# Editing a Nanobody Against a YokE-like PH Domain, Round by Round

The target is a YokE-like PH domain-containing protein from Lactobacillus; the sequence shown may be only one domain of it. The binder is a nanobody of 115 residues. Both chains are numbered sequentially from their first residue, so the nanobody numbers do not follow an antibody scheme.

Target sequence: MSKNNDIYIENRASSAAKKINKLNIPDEIKKQLIDKKVFDFWFNNKELRALSDNIDIAGGESIQYAASGNYDNHTALIICTNMRVMIINKNMFIGGDFTDIPLNMINGVSIKTRLFLSDIQITNGATNIFLNDLDKTAAPILADTIKSRSKNYQQSIQSAQYKIQQKILKI

Starting nanobody: QVQLVESGGGLVQAGGSLRLSCAASGFTFGSADMYWYRQAPGKEREWVAAISPDGSETEYADSVKGRFTISRDNAKNTVYLQMNSLKPEDTAVYYCYVREEEIYWGQGTQVTVSA

Predicted structure:
Amino acid sequence: MSKNNDIYIENRASSAAKKINKLNIPDEIKKQLIDKKVFDFWFNNKELRALSDNIDIAGGESIQYAASGNYDNHTALIICTNMRVMIINKNMFIGGDFTDIPLNMINGVSIKTRLFLSDIQITNGATNIFLNDLDKTAAPILADTIKSRSKNYQQSIQSAQYKIQQKILKI
Amino acid sequence: QVQLVESGGGLVQAGGSLRLSCAASGFTFGSADMYWYRQAPGKEREWVAAISPDGSETEYADSVKGRFTISRDNAKNTVYLQMNSLKPEDTAVYYCYVREEEIYWGQGTQVTVSA
Repeated sequence: MSKNNDIYIENRASSAAKKINKLNIPDEIKKQLIDKKVFDFWFNNKELRALSDNIDIAGGESIQYAASGNYDNHTALIICTNMRVMIINKNMFIGGDFTDIPLNMINGVSIKTRLFLSDIQITNGATNIFLNDLDKTAAPILADTIKSRSKNYQQSIQSAQYKIQQKILKI
Repeated sequence: QVQLVESGGGLVQAGGSLRLSCAASGFTFGSADMYWYRQAPGKEREWVAAISPDGSETEYADSVKGRFTISRDNAKNTVYLQMNSLKPEDTAVYYCYVREEEIYWGQGTQVTVSA
């Protein structure tokens, strides 16, 4: 089972890499998507402008994983970075629409795996965000990535706050 | 060039039946999972049923289990949704859906179930 998933991911990721390399987006974004073996990736240049215009590569933001699904009655690309979850709708008529969920606002991530597809629920403070109909191999990877990066982000903030408190106490 | 064309929608009384069809072209139909979705007024689009390429595996949303049957005819590149014991809450636009290299939706067919 695990071997079969690895082969599936490698085959799909190899095909996706060819499409990613043809995109007119920054080479660093292409490299990050390919290095993370993003395979459920079918958006074109027009739909990725929101990603290209908004990801802060120079400030240290990096893509950790991405997958496609349905959000708010639209096909969407869901991207987890080391700072946030971005949801980019496949909108053929209006550019620039996306949803941004900072990792420090995520309280929980759950997954429901169906026979053909999977669903992810993100708890964001008082609200729930529903991501539906994801590839059942990509969805666990995305959910685990969001869980892990949300946890690491909180630990990073707590460590910085602790160091500041240590400096204040030494004075 | 992927095309999905739904048909068979209409107005029916509660307890009635309808059969939806989706004619598919532009991809290798016999290798693809096929899906039905629906969207009721003011609600999010929701999954209804799915079927494997050879038809050997099917899955249904809890709300339609025992009432709806998905099937396919690979010789005609067509997927079907037989809807029995229809309820007013089944009123929606029904969409055919496939996930290949990209995601494709049909135009939808309206089903209206009167009380």

The site centers on a target loop, R114 to L117, which offers a basic residue followed by three hydrophobic ones. Around it lie the target's W42, acidic D40 and D133, and polar N73. In the starting nanobody, D33, A50 and S52 pack against F116, while Y35 packs against L117. E59 lies along R114, L115 and F116, and its side chain hydrogen-bonds to the backbone of L115 and F116. From CDR3, R99 pairs with D40 and I103 sits against W42.

Everything here, poses and rankings alike, comes from computation; nothing has been measured at the bench. Each round applies its edits to the template, the best-ranked design so far, and compares the result with it.

## 1. Round 1: A50V, E59T, E101K

Two edits fall in CDR2: A50V, at a small residue packed on the target's F116, and E59T, at the glutamate that grips the 114–116 stretch. The third, E101K in CDR3, reverses the charge of a residue that just grazes the target's K19.

The triple variant ranks far lower in silico, and the template stays. The model no longer places the nanobody reliably, so there are no new contacts to read. One plausible factor is charge: K101 would bring a second positive group toward K19. The three edits cannot be separated.

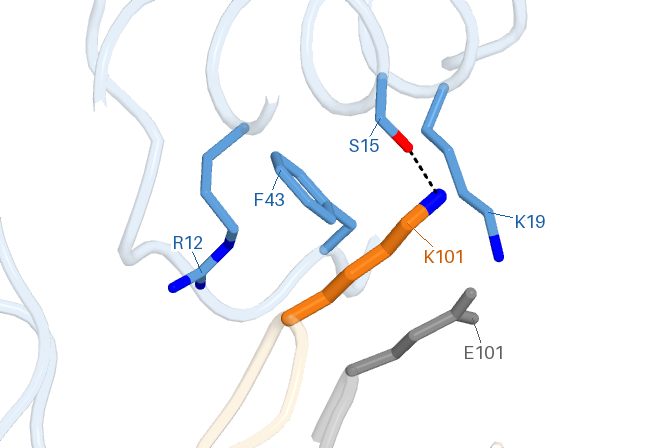
Close-up of E101K, with the old side chain in gray, the new one in orange and target residues R12, S15, K19 and F43 in blue. Throughout, dashed lines are the polar contacts of just the one model drawn; the description keeps to bonds found in a majority of the models.

## 2. Round 2: E102K

This single edit, E102K, reverses a charge near the tip of CDR3. In the template, E102 has no lasting contact with the target.

The calculation disfavors the change, and the template is kept. The predicted placement becomes unreliable. Since E102 was touching nothing steadily, the contacts do not explain the loss.

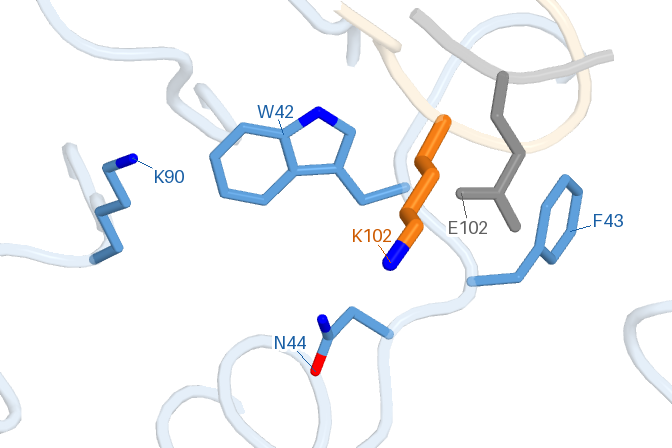
Close-up of E102K near target residues W42, F43, N44 and K90.

## 3. Round 3: I103L

I103L swaps one hydrophobic CDR3 residue for another of equal size but different branching. I103 packs on the target's W42 and nothing else.

The edit brings a large predicted gain, and I103L is carried into the template. The pose shifts. L103 now packs on W42, N70, H74 and T75, and its backbone hydrogen-bonds to T75. Nearby, R45 reaches N73 and Y97 both packs on and hydrogen-bonds to D133, while E59 gives up its hydrogen bond to the backbone of F116. Leucine's shape probably suits this patch better than isoleucine's.

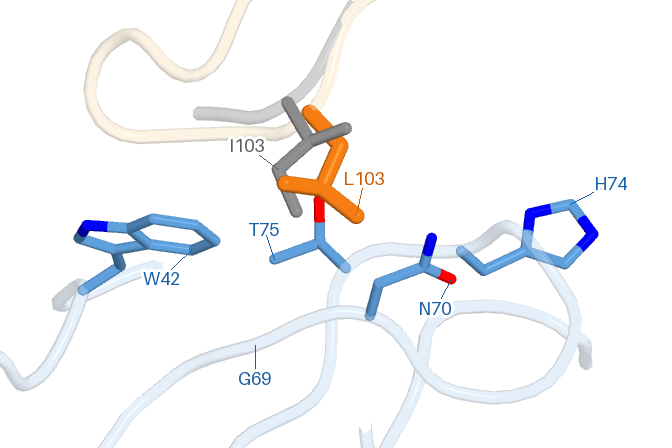
Close-up of I103L, the old binder laid onto the new pose, with target residues W42, G69, N70, H74 and T75.

## 4. Round 4: E101I, E102S, L103T

Three neighboring CDR3 residues change together. In the new template, E101 forms a salt bridge with the target's K19, E102 forms one with K90 and also packs on T75, and L103 fills the patch around W42.

The trio underperforms in silico, so the template stands. The nanobody settles in a different pose: I101 packs on I7 and its backbone hydrogen-bonds to N11, S102 grazes Y8 and N11, and T103 packs on Y8 and R12. Neither isoleucine nor serine carries a charge to pair with a lysine, which may be why the original arrangement is not held.

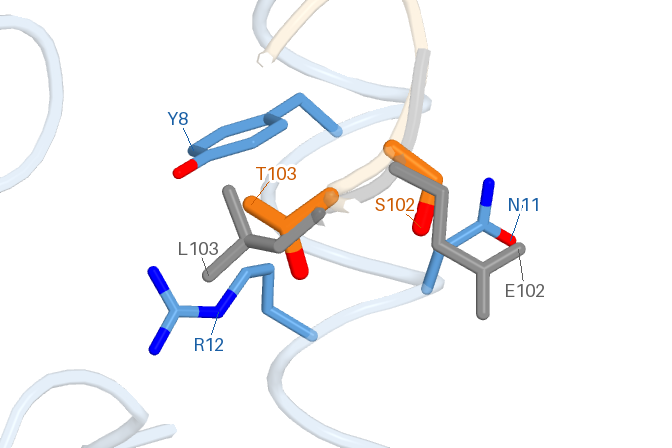
Close-up of L103T and E102S, the old binder laid onto the new pose, with target residues Y8, N11 and R12.

## 5. Round 5: E101D, E102Q, L103F

The same three positions change again. E101D keeps the charge that meets K19 but shortens the side chain, E102Q removes the charge that meets K90, and L103F puts an aromatic ring where leucine packs on W42, N70, H74 and T75.

A large predicted loss follows, and the template is unchanged. D101 only brushes K19, Q102 brushes F43, and F103 packs on W42 and S68. Y97 loses D133 and R45 loses N73, although E44 now packs on N73, R99 on D135, and E59 regains its bond to the backbone of F116. The ring may be too bulky to settle where leucine did, though the three edits remain entangled.

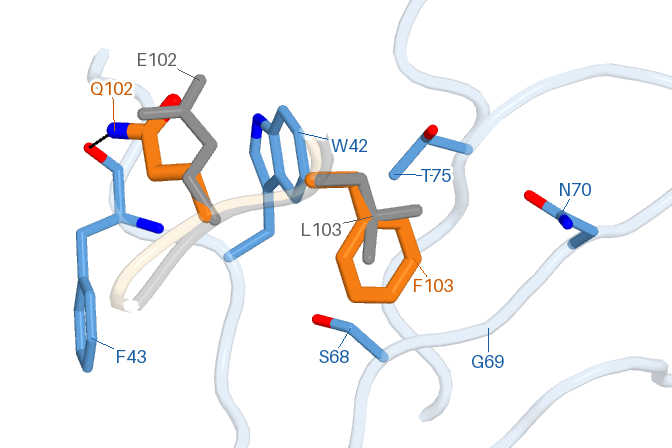
Close-up of L103F and E102Q, the old binder laid onto the new pose, with target residues W42, F43, S68, G69, N70 and T75.

## 6. Round 6: D33G, Y35H, E101Q

Two edits are in CDR1: D33G, at a residue packed on F116, and Y35H, at a tyrosine that covers F116 and L117. E101Q removes the charge that pairs with K19.

Together they are predicted to be harmful, and the template remains. G33 has no steady contact, H35 keeps only L117, and Q101 just grazes W42. E59 also stops packing on F116. Glycine has no side chain and histidine is smaller than tyrosine, so thinner cover over F116 is a reasonable suspect.

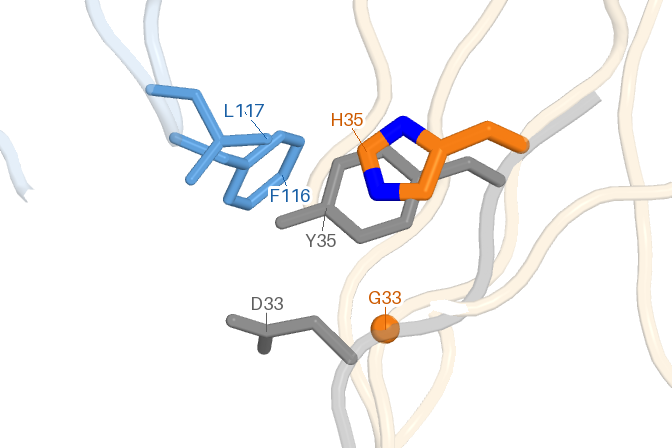
Close-up of Y35H and D33G beside target residues F116 and L117.

## 7. Round 7: A50I, E59L, L103S

A50I enlarges the small residue on F116. E59L replaces the glutamate that packs along R114 to F116 and hydrogen-bonds to the backbone of L115. L103S puts a small polar group on the W42 patch.

This variant ranks far below the template, which is retained. No dependable pose emerges. Leucine at 59 cannot supply the side-chain hydrogen bond that glutamate made, which may contribute; the separate effects are unknown.

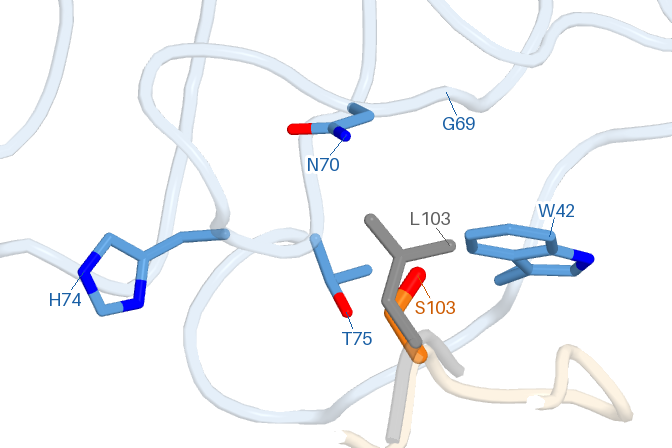
Close-up of L103S, the variant laid onto the earlier design's pose, with target residues W42, G69, N70, H74 and T75.

## 8. Round 8: G30S, E57L, L103F

G30 in CDR1 has no steady contact, and E57 in CDR2 only skims F116. They become serine and leucine, while L103F again brings a ring to the W42 patch.

The calculation strongly disfavors the set, and the template holds. S30 still contacts nothing steadily, and L57 skims L115 and F116. F103 packs on S68 and T75 but leaves W42. Y97 loses D133, which Y37 now packs on; R45 trades its packing on N73 for a backbone hydrogen bond there, and E44 packs on N73 too. As before, the ring's bulk may prevent leucine's fit from being reproduced.

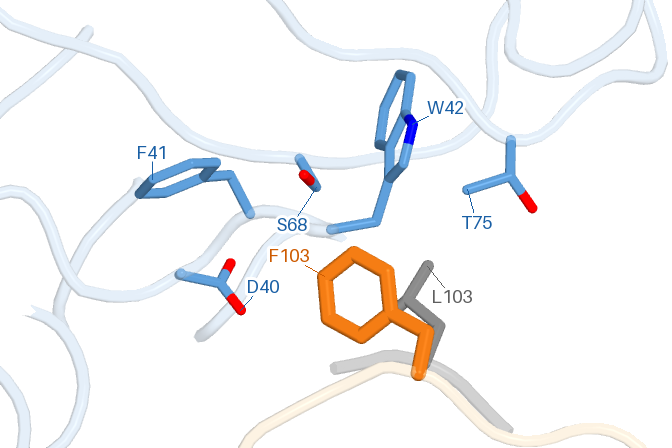
Close-up of L103F, the old binder laid onto the new pose, with target residues D40, F41, W42, S68 and T75.

## 9. Round 9: S52K, E59Y, E101L

S52K puts a long, charged side chain where a small serine packs on F116. E59Y replaces the glutamate that holds the 114–116 stretch, and E101L replaces the partner of K19.

Computed performance drops sharply, leaving the template in place. The complex has no trustworthy placement. Two acids that sat near basic target residues, R114 and K19, are gone, a likely but unproven part of the loss.

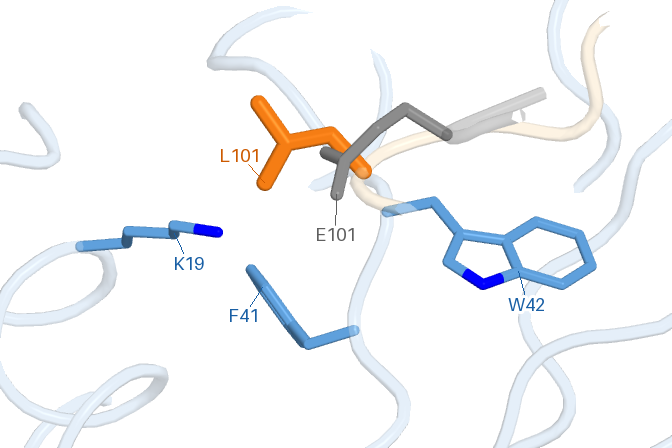
Close-up of E101L near target residues K19, F41 and W42.

## 10. Round 10: R99Y

R99Y stands alone. R99 forms a salt bridge with D40, packs on W42 and L117, and uses its side chain to hydrogen-bond to the backbone of S68 and D133.

The swap is predicted to be very harmful, so R99 stays in the template. The pose can no longer be modelled with confidence. Here the effect belongs to one residue: tyrosine can pack, but it has no positive charge to offer D40, which probably matters.

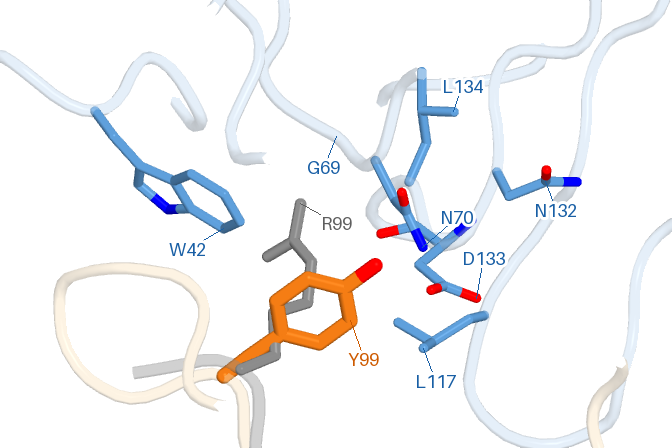
Close-up of R99Y, the variant laid onto the earlier design's pose, with target residues W42, G69, N70, L117, N132, D133 and L134.

## 11. Round 11: A50L, Y97N, E102T

A50L adds bulk against F116. Y97N removes the ring that packs on and hydrogen-bonds to D133. E102T removes the charge that pairs with K90, from a residue that also packs on T75.

The combination falls far behind in the computed ranking, and the template persists. No clear pose survives. Asparagine is polar but lacks tyrosine's broad ring, so lost packing at D133 may play a part alongside the other changes.

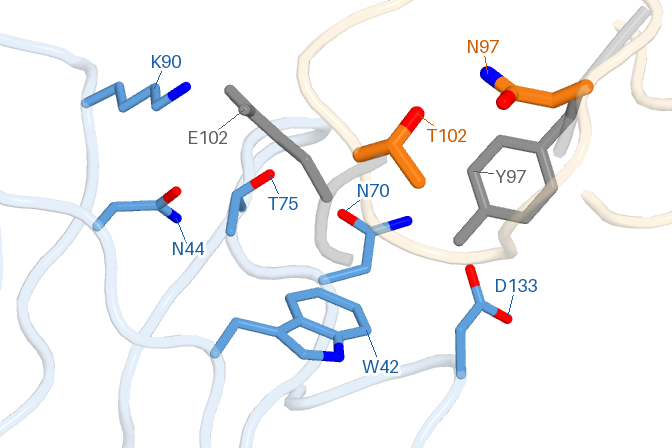
Close-up of E102T and Y97N, the variant laid onto the earlier design's pose, with target residues W42, N44, N70, T75, K90 and D133.

## 12. Round 12: D33M, E101Y, E102Y

D33M changes the CDR1 residue on F116 to a longer hydrophobic one. E101Y and E102Y replace both CDR3 acids that pair with lysines, K19 and K90.

A steep predicted loss results, with no change to the template. The interface cannot be placed reliably. Tyrosine is neutral, so both salt bridges would be forfeited, a plausible contributor.

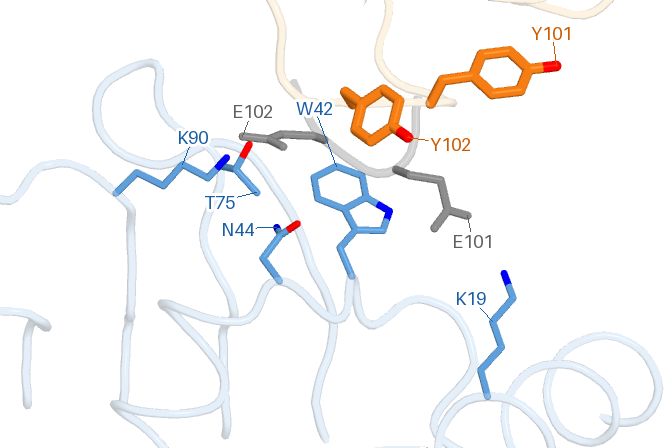
Close-up of E102Y and E101Y, the variant laid onto the earlier design's pose, with target residues K19, W42, N44, T75 and K90.

## 13. Round 13: D33Y, E101V, L103W

D33Y places a large ring near F116, E101V removes the partner of K19, and L103W puts the largest natural side chain on the patch formed by W42, N70, H74 and T75.

In silico the variant ranks much lower, so the template carries on. Its pose is not resolved with any certainty. Tryptophan's size at 103 may be more than the patch accommodates, but the other two edits could be equally responsible.

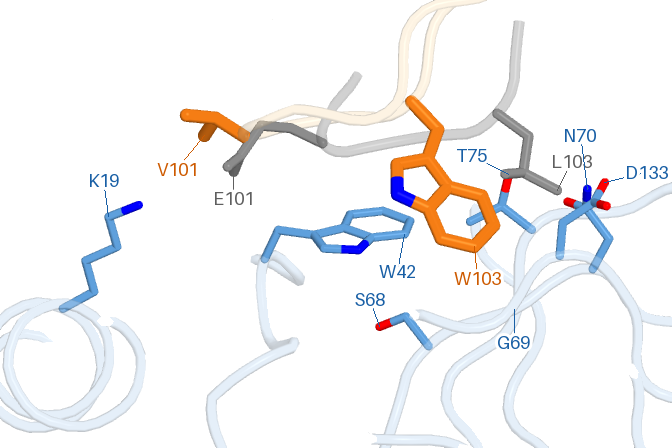
Close-up of L103W and E101V near target residues K19, W42, S68, G69, N70, T75 and D133.

## 14. Round 14: D33N, E57L, E102K

D33N neutralizes the residue packed on F116 while barely changing its size. E57L makes a residue that skims F116 hydrophobic. E102K reverses the charge that pairs with K90, on a side chain that also packs on T75.

The trio outperforms in silico, a plain gain, and all three edits join the template. N33 still packs on F116, L57 skims L115 and F116, and K102 keeps T75 without the K90 salt bridge. E100 gains a backbone hydrogen bond to W42, while E59 no longer packs on F116. A neutral N33 may sit more easily against hydrophobic F116, but no variant isolates which edit helps.

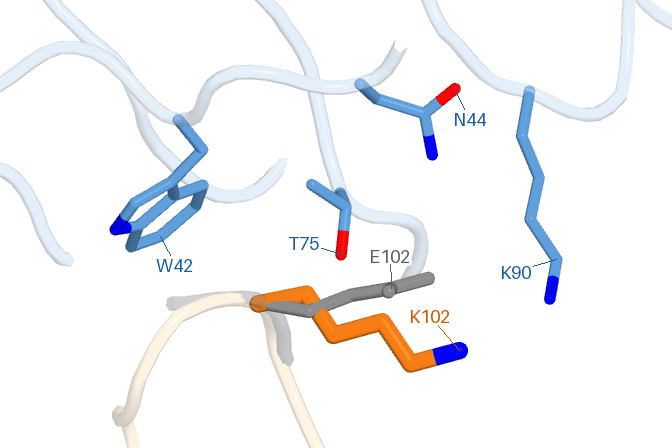
Close-up of E102K near target residues W42, N44, T75 and K90.

## 15. Round 15: S52N, Y97R, L103D

S52N enlarges a small residue on F116. Y97R replaces the ring that packs on and hydrogen-bonds to D133. L103D puts a charge where leucine packs on W42, N70 and T75.

The set is predicted to be severely harmful, and the template is not replaced. N52 still packs on F116, but R97 only grazes L117 and D133, and D103 keeps just a hydrogen bond to T75. E59 recovers packing and a backbone-directed bond at F116, while Y35 loses F116, R45 loses N73 and E100 loses W42. A charged, polar aspartate is a poor substitute for leucine's packing on W42, a likely part of the decline.

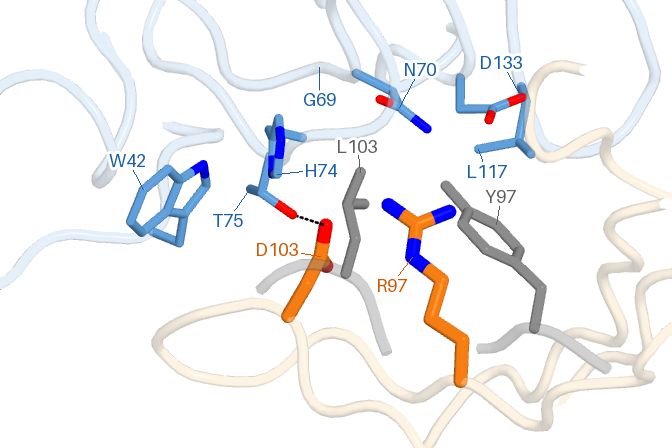
Close-up of L103D and Y97R with target residues W42, G69, N70, H74, T75, L117 and D133.

## The design that stands

The best-ranked design is the template from Round 14. It differs from the start by D33N, E57L, E102K and I103L, and is predicted to be far better.

Final nanobody: QVQLVESGGGLVQAGGSLRLSCAASGFTFGSANMYWYRQAPGKEREWVAAISPDGSLTEYADSVKGRFTISRDNAKNTVYLQMNSLKPEDTAVYYCYVREEKLYWGQGTQVTVSA

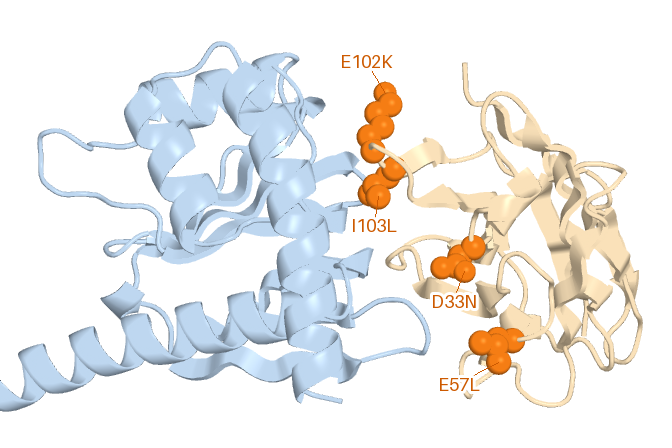
The whole final complex, target in pale blue and nanobody in pale orange, with the side chains that differ from the start shown as orange spheres.

## What this target wants from a binder

The predictions favor a CDR3 anchored by R99 and L103. R99 meets acidic D40, and its replacement by tyrosine, tested alone, costs a great deal. Position 103 favors leucine: it clearly beats isoleucine in a direct comparison, while threonine, serine, aspartate, phenylalanine and tryptophan all appear in losing sets, never alone. Y97 seems worth keeping for D133, since asparagine and arginine both sit in losing combinations.

Over the 114–117 loop, the predictions favor a glutamate at 59, small residues at 50 and 52, and tyrosine at 35. Every variant that changes them ranks lower, but always with other edits. At 33, neutral asparagine is accepted, whereas glycine, methionine and tyrosine occur only in losing sets.

Charge near the target's lysines needs more caution. Every set that alters E101 loses, which suggests keeping an acid of that length beside K19. Position 102 depends on context: lysine ranks lower alone in the starting design, yet belongs to the winning set once L103 is present. The safest reading is to protect R99 and L103 first, avoid bulk or charge at 103, and test the remaining positions one at a time.